Designing a minibinder for a molybdopterin synthase sulfur carrier subunit

How do you cover an oily patch of protein without stranding the polar groups around it? That is the problem posed by the molybdopterin synthase sulfur carrier subunit from Halieaceae, where nonpolar side chains on strands and loops lie among charges, amides and a glycine-tipped tail.

The target sequence: MIKVLFFGQVRELLGCDEKRIPFDSASADLDGLQAVLCADGGDAWREVLQQENMIRAVNQEVASGNPPLTDGDEVAFFPPVTGG

The starting minibinder, 94 residues long: SSSSLELSEDTIKLANKAMRYGKKKGDTELGMDLAMIAISLGLLAKRKGESVDDAFAKIDEEIIDEFLENLDKMEGVSEKAKEVARKALLERKQ

Modelled complex:
Amino acid sequence: MIKVLFFGQVRELLGCDEKRIPFDSASADLDGLQAVLCADGGDAWREVLQQENMIRAVNQEVASGNPPLTDGDEVAFFPPVTGG
Amino acid sequence: SSSSLELSEDTIKLANKAMRYGKKKGDTELGMDLAMIAISLGLLAKRKGESVDDAFAKIDEEIIDEFLENLDKMEGVSEKAKEVARKALLERKQ
């Protein structure tokens, strides 16, 4: 299982704090995991998660590119804050 | 298409440090709020043609004052996280 956490405005827009996704070939990298989330959530989730300012982290480190995932990984989605 | 925001290496390091700080304090929400603040400040620095580290290293009061002003206006993060970030910026201004 991969533990997926949502923070900031992402959490509010999705109405979801946490989601658990099976670790398999579809979720074996970060882009794949995000595609699974969007497929499960439909257009509402795609609109939020595909924002240009979306930040992705794996095991409390900001991800660059499309890193592979391992079973038991923790993935977070959050935006930069707005204010200025 | 799905796209990631392009972040400077210095911004990524600061955000990672913020998340680890929250884990060390046993307060994940604080750590994530600080990471969101760090990324927002890094994006501001990029628009100015500066990195966060360059602003701190130069002791550029004008850029640090803009960081503080932007921090005060931020929404979606806790006041606790803002206070931690404000203190760090003020220490750098000296």
């Amino acid at each position: 299982m991969i533990k997926v956490l949502f923070f900031g405005q992402v959490r509010e827009l999705l109405g979801c704090d946490e989601k658990r996704i099976p670790f398999d070939s579809a979720s074996a990298d970060l882009d794949g995991l995000q595609a699974v989330l969007c497929a499960d959530g439909g257009d509402a989730w795609r609109e939020v998660l595909q924002q240009e300012n979306m930040i992705r982290a794996v095991n409390q480190e900001v991800a660059s590119g499309n890193p592979p995932l391992t079973d038991g990984d923790e993935v977070a989605f959050f935006p930069p804050v707005t204010g200025g | 298409s799905s796209s990631s925001l392009e972040l400077s290496e210095d911004t990524i390091k600061l955000a990672n440090k913020a998340m680890r700080y929250g884990k060390k304090k046993g307060d994940t929400e604080l750590g994530m709020d600080l990471a969101m603040i760090a990324i927002s400040l890094g994006l501001l620095a990029k628009r100015k043609g500066e990195s966060v580290d360059d602003a701190f290293a130069k002791i550029d009061e004008e850029i640090i004052d803009e960081f503080l002003e932007n921090l005060d206006k931020m929404e979606g993060v806790s006041e606790k996280a803002k206070e931690v970030a404000r203190k760090a910026l003020l220490e750098r201004k000296q």

All structures and binding effects here are computed, not measured. Each mutant is made from the best design so far, called the parent. Residues belong to the binder unless marked as the target's.

Problem: Are S1Q, R20M and N70T together favourable or unfavourable for binding?

Solution: Neither; the prediction is neutral, and the parent stays. These positions, at the N-terminus and in helices 1 and 3, make no lasting contact with the target before or after mutation.

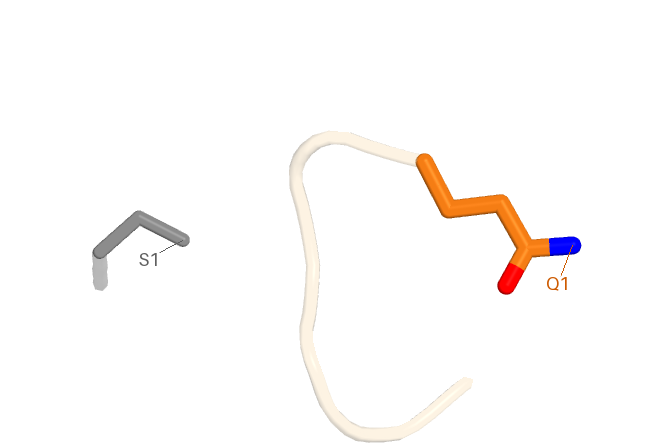
S1Q, with the old binder overlaid on the new pose: old side chains are gray, new ones orange and target residues blue, though none is near enough to appear here. These views use one predicted model apiece and draw its polar contacts as dashes; the text goes by what most predictions agree on, which may be fewer bonds.

Problem: Which binds more tightly, the L5E/M36F mutant or the parent?

Solution: The parent is predicted to. Its loop residue L5 rests against target N53 and I55, while M36 in helix 2 meets target G8, F78, P79 and V81. The mutant cannot be placed reliably on the target, so contacts cannot explain the loss.

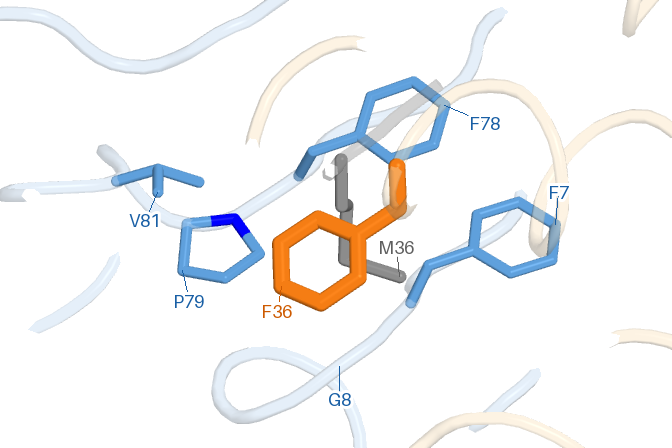
M36F beside target F7, G8, F78, P79 and V81.

Problem: Before L5M, I12N and I39Q go on the order sheet, do they hurt binding?

Solution: Yes, predicted binding suffers. The pose shifts, M5 loses hold of the target, and N12 in helix 1 only grazes target V62. In helix 2, Q39 keeps target I55 but loses target F78 and P80. Amides probably suit these oily surfaces poorly, though no mutation is tested alone.

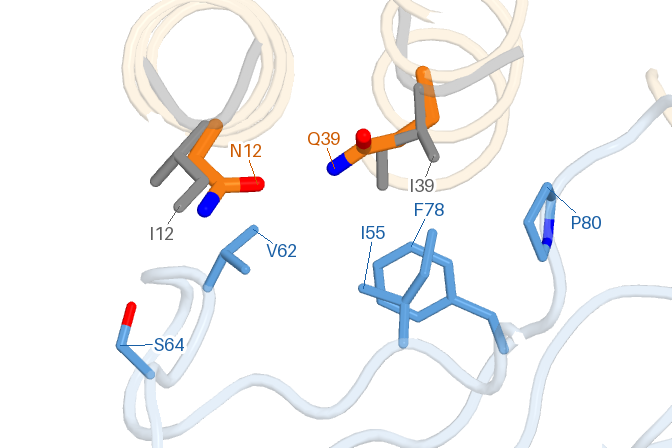
I39Q and I12N with target I55, V62, F78 and P80.

Problem: Is the pair K23R and M32F favourable or unfavourable?

Solution: Favourable in the prediction, and it becomes the parent. In helix 1, R23 hydrogen-bonds to target Q60, which lysine merely leaned against. In helix 2, F32 keeps methionine's contacts with target F7 and F78 and adds target Q60 and A76. The ring among aromatic neighbours, the hydrogen bond or both may account for the gain.

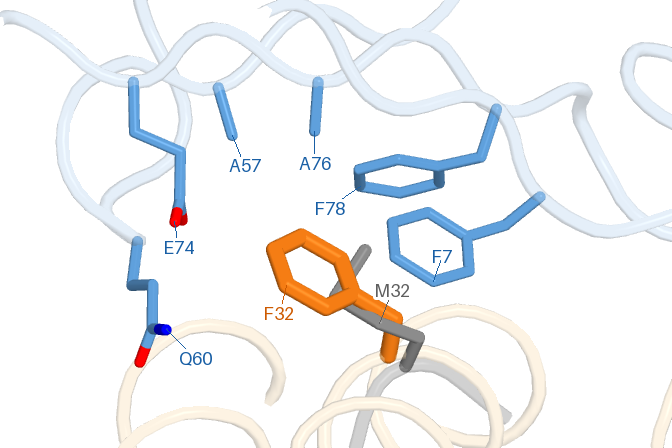
M32F among target F7, Q60, A76 and F78.

Problem: Compare G76F with the parent: which binds more tightly?

Solution: G76F is predicted to, and it is carried forward. The loop glycine only brushes target G8, whereas phenylalanine lies against target G8, Q9 and E12. This lone mutation earns the credit, probably by covering surface that glycine cannot reach. Even polar residues offer carbon atoms for a ring to rest on.

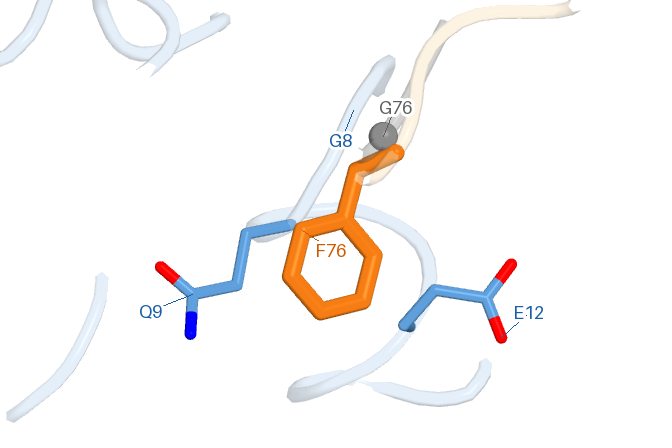
G76F beside target G8, Q9 and E12.

Problem: Would ordering N16S with M19F cost any binding?

Solution: Yes, modelled binding weakens. In helix 1, S16 preserves asparagine's hydrogen bond to the target V62 backbone, but F19 reaches target F7, A76 and F78, which F32 already covers in the parent. The pose shifts, F32 loses target Q60 and A76, and R23 loses its hydrogen bond. The rings may be competing for one patch.

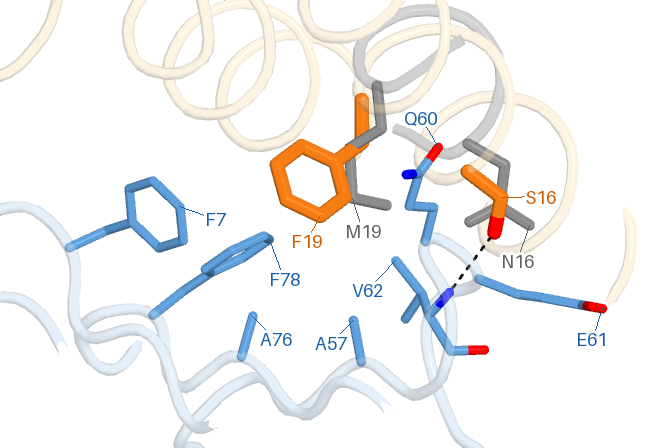
M19F and N16S with target F7, Q60, E61, V62, A76 and F78.

Problem: Is I39W favourable or unfavourable for binding?

Solution: Unfavourable, as computed. Tryptophan keeps target I55 and P80 but loses target F78. Along helix 2, M36 parts from target V81, S40 loses its hydrogen bond to that residue's backbone, and L43 leaves target P80. The bulky ring seems to prop the helix away from the target's tail.

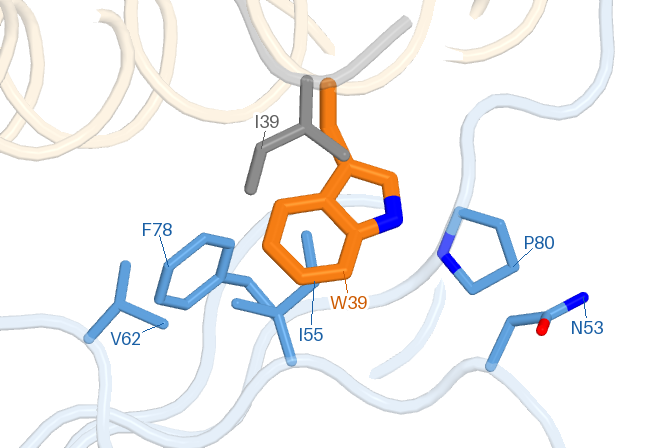
I39W among target I55, F78 and P80.

Problem: Which holds the target more tightly, S4N/E61D or the parent?

Solution: The mutant is expected to, and it becomes the parent. Near the N-terminus, N4 settles against target E52, which serine hardly reached. Binder position 61, in helix 3, has no stable contact either way. That points to N4, without isolating it.

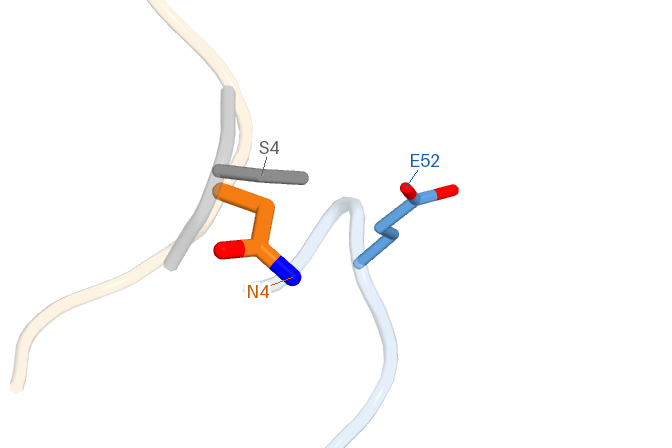
S4N next to target E52.

Problem: Before I order I12E, M36Q and R47V together, do they hurt binding?

Solution: Yes, computed binding drops. The parent's M36 spans target F7, G8, F78, P79 and V81, while Q36 retains only target F78. Binder E12 still meets target V62, but puts a charge against an oily side chain, and position 47 stays off the interface. Either polar replacement could contribute.

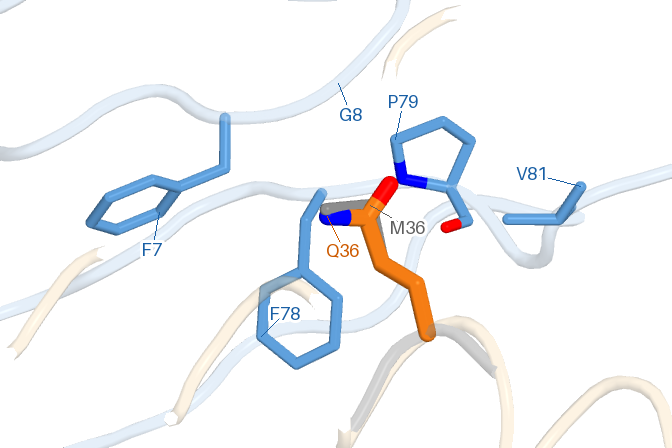
M36Q with target F7, G8, F78, P79 and V81.

Problem: Is R23L with F32V favourable or unfavourable?

Solution: Unfavourable, by prediction. L23 gives up arginine's hydrogen bond and packing with target Q60. V32 still touches target F7 and F78 but falls short of target Q60 and A76. Both replacements appear to lack the necessary reach.

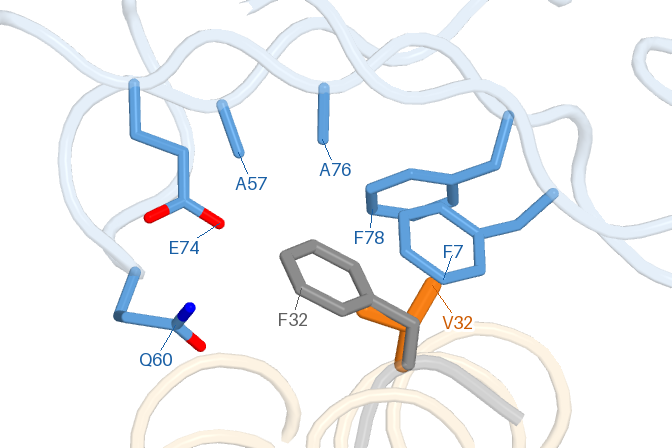
F32V among target F7, Q60, A76 and F78.

Problem: Between S2N/I39V/M74F and the parent, which binds more tightly?

Solution: The mutant, according to the prediction, so all three mutations are kept. V39 holds target I55 and P80, while A35 takes over its contact with target F78. Loop residue F74 meets target V81 as methionine did, and N2 loses serine's faint contacts. The fit near the target's tail may be snugger, but the contacts do not single out a cause.

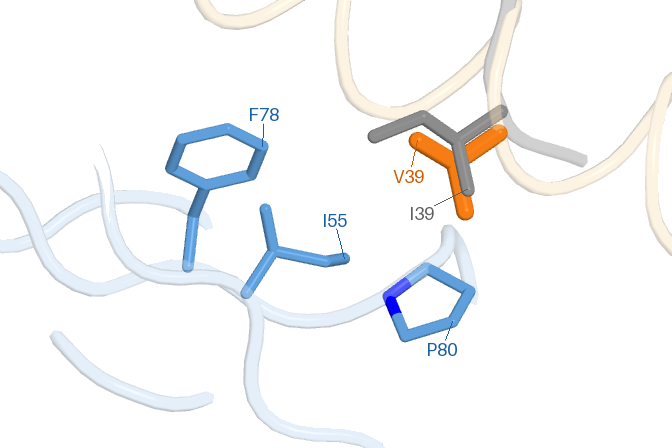
I39V beside target I55, F78 and P80.

Problem: Does adding E29Q and M36V to the order hurt binding?

Solution: Yes, predicted binding suffers badly. In helix 2, E29's salt bridge to target R11 becomes a hydrogen bond, although Q29 also touches target F7. V36 keeps target F78 and gains target P80, but abandons target F7, G8 and P79. Losing charge pairing and methionine's reach together may explain the steep fall.

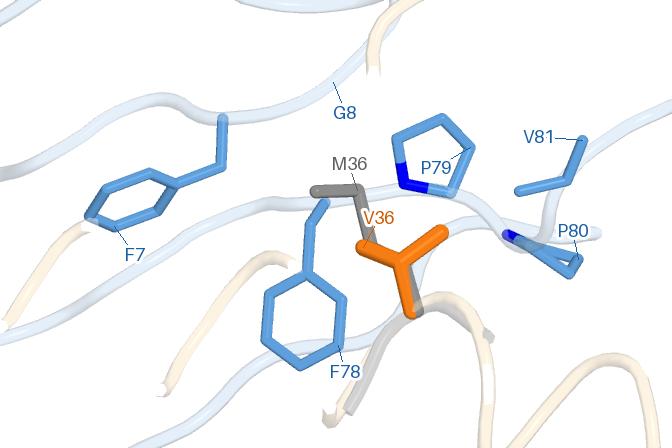
M36V with target F7, G8, F78, P79 and P80.

Problem: Is K87E favourable or unfavourable?

Solution: Neither; it is computed to be neutral and is not kept. This helix 4 position makes no persistent target contact with either charge.

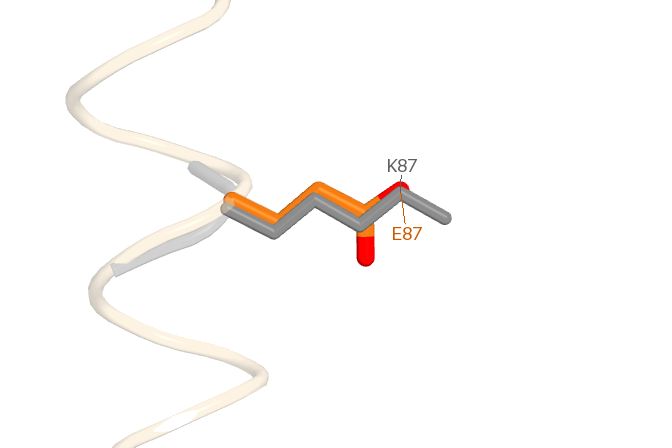
K87E, with no target residue near enough to draw.

Problem: Which binds more tightly, R47E/D60P or the parent?

Solution: Neither; their predictions look equivalent, so the parent stays. Position 47 in helix 2 and position 60 in a loop remain clear of the interface.

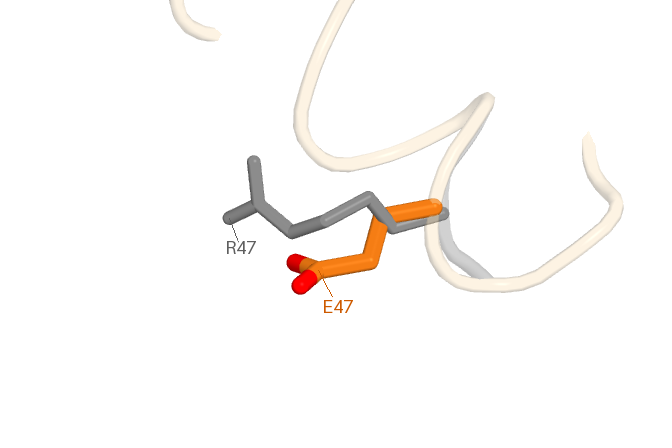
R47E, with no target residue within drawing range.

Problem: Before E29R and F76G go on the order sheet, do they hurt binding?

Solution: Yes, binding is expected to weaken. R29 replaces the salt bridge with a positive charge beside the positive target R11. G76 only skims the surface that the ring covered, undoing a mutation that helped on its own.

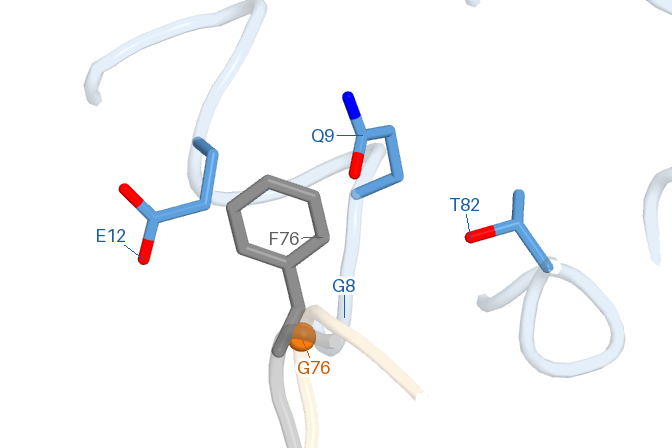
F76G near target G8, Q9, E12 and T82.

Problem: Are E29R, A57D and F76G together favourable or unfavourable?

Solution: Unfavourable again in the model. Like charges meet at target R11, and the ring's packing on target G8, Q9 and E12 is gone. Binder position 57, in a loop, has no lasting target contact, and mutating it brings no rescue.

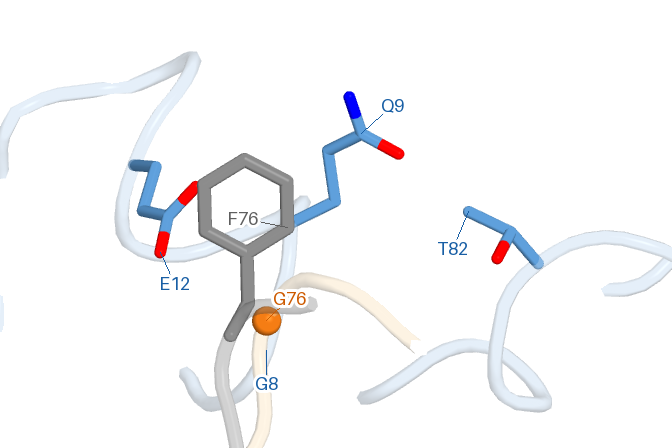
F76G in this mutant, with target G8, Q9, E12 and T82.

Problem: Compare E29R/L44Y/D65E with the parent: which binds more tightly?

Solution: The parent is predicted to. R29 lies against target R11, charge against like charge, while positions 44 and 65, in helices 2 and 3, stay off the target. F76 is intact this time, which strengthens the inference that the charge reversal is itself costly.

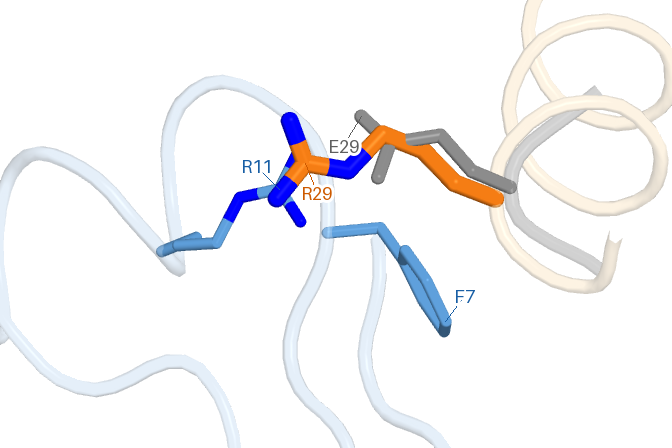
E29R beside target F7 and R11.

Problem: Would an order carrying S1V, L5F and L43V lose any binding?

Solution: Yes, predicted binding falls sharply. Position 1 moves from target Q50 to target E52, and F5 adds target E52 to leucine's contacts. In helix 2, the shorter V43 no longer reaches target P80. That gap is a plausible cause, but the altered N-terminus may share the blame.

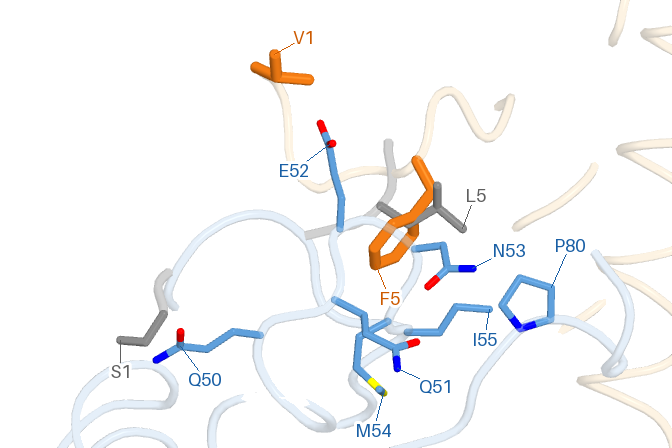
L5F and S1V with target Q50, E52, N53 and I55.

Problem: Is the combination of N16S, R23K and F32W favourable or unfavourable?

Solution: Strongly unfavourable, as computed. S16 loses the hydrogen bond to the target V62 backbone, and K23 scarcely reaches target Q60. W32 keeps phenylalanine's partners and adds target A57. Since serine held that bond in an earlier mutant, the larger ring may be nudging helix 1 away, though the effects cannot be separated.

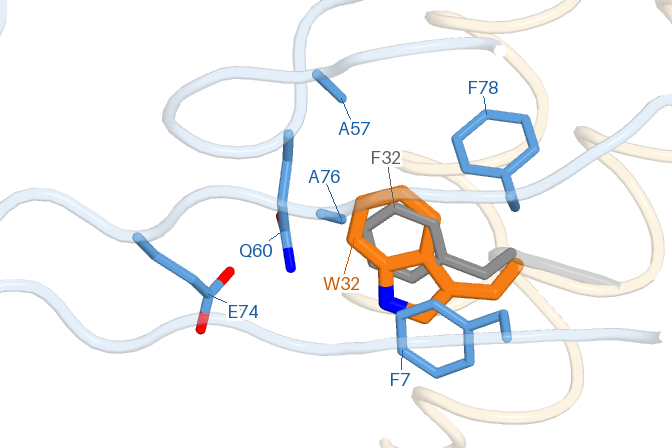
F32W among target F7, A57, Q60, A76 and F78.

The best design overall carries S2N, S4N, K23R, M32F, I39V, E61D, M74F and G76F. It is predicted to bind far better than the start, and its interface is modelled with confidence.

Its sequence: SNSNLELSEDTIKLANKAMRYGRKKGDTELGFDLAMIAVSLGLLAKRKGESVDDAFAKIDDEIIDEFLENLDKFEFVSEKAKEVARKALLERKQ

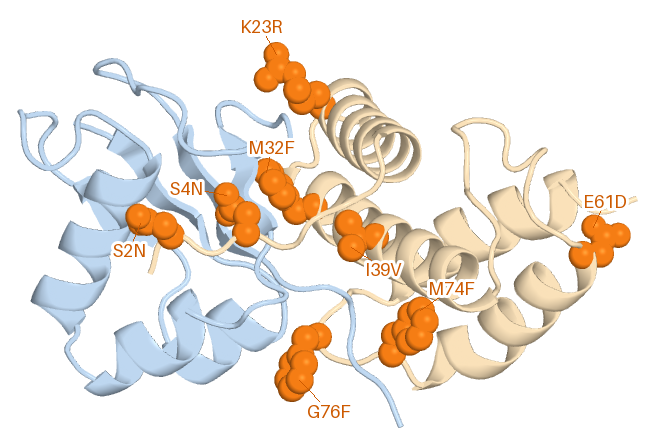
The final complex, with the target pale blue, the binder pale orange and side chains that differ from the start as orange spheres.

So what does this target want? The predictions favour a carefully sized nonpolar face on helix 2. Phenylalanine at 32 covers target F7, Q60, A76 and F78, and a long, flexible methionine at 36 spans target F7, G8, F78 and P79. A compact valine or isoleucine at 39 meets target I55 and P80, with leucine at 43 also reaching that proline. In the loop, phenylalanine at 76 gives the most clearly isolated gain, against target G8, Q9 and E12, while F74 and V77 cover target V81. Nonpolar L5 and I12 extend the interface to target I55 and V62 respectively.

Around that core, the predictions favour matched polar partners: glutamate at 29 for target R11, arginine at 23 for target Q60, and N16 and S40 for the backbone of target V62 and V81 respectively. They argue against a positive charge at 29, tryptophan at 39 and glycine at 76. With less certainty, because the mutations came in groups, they also disfavour polar residues at 12, 36 and 39, valine at 32, 36 or 43, and extra aromatic bulk at 19 or 32.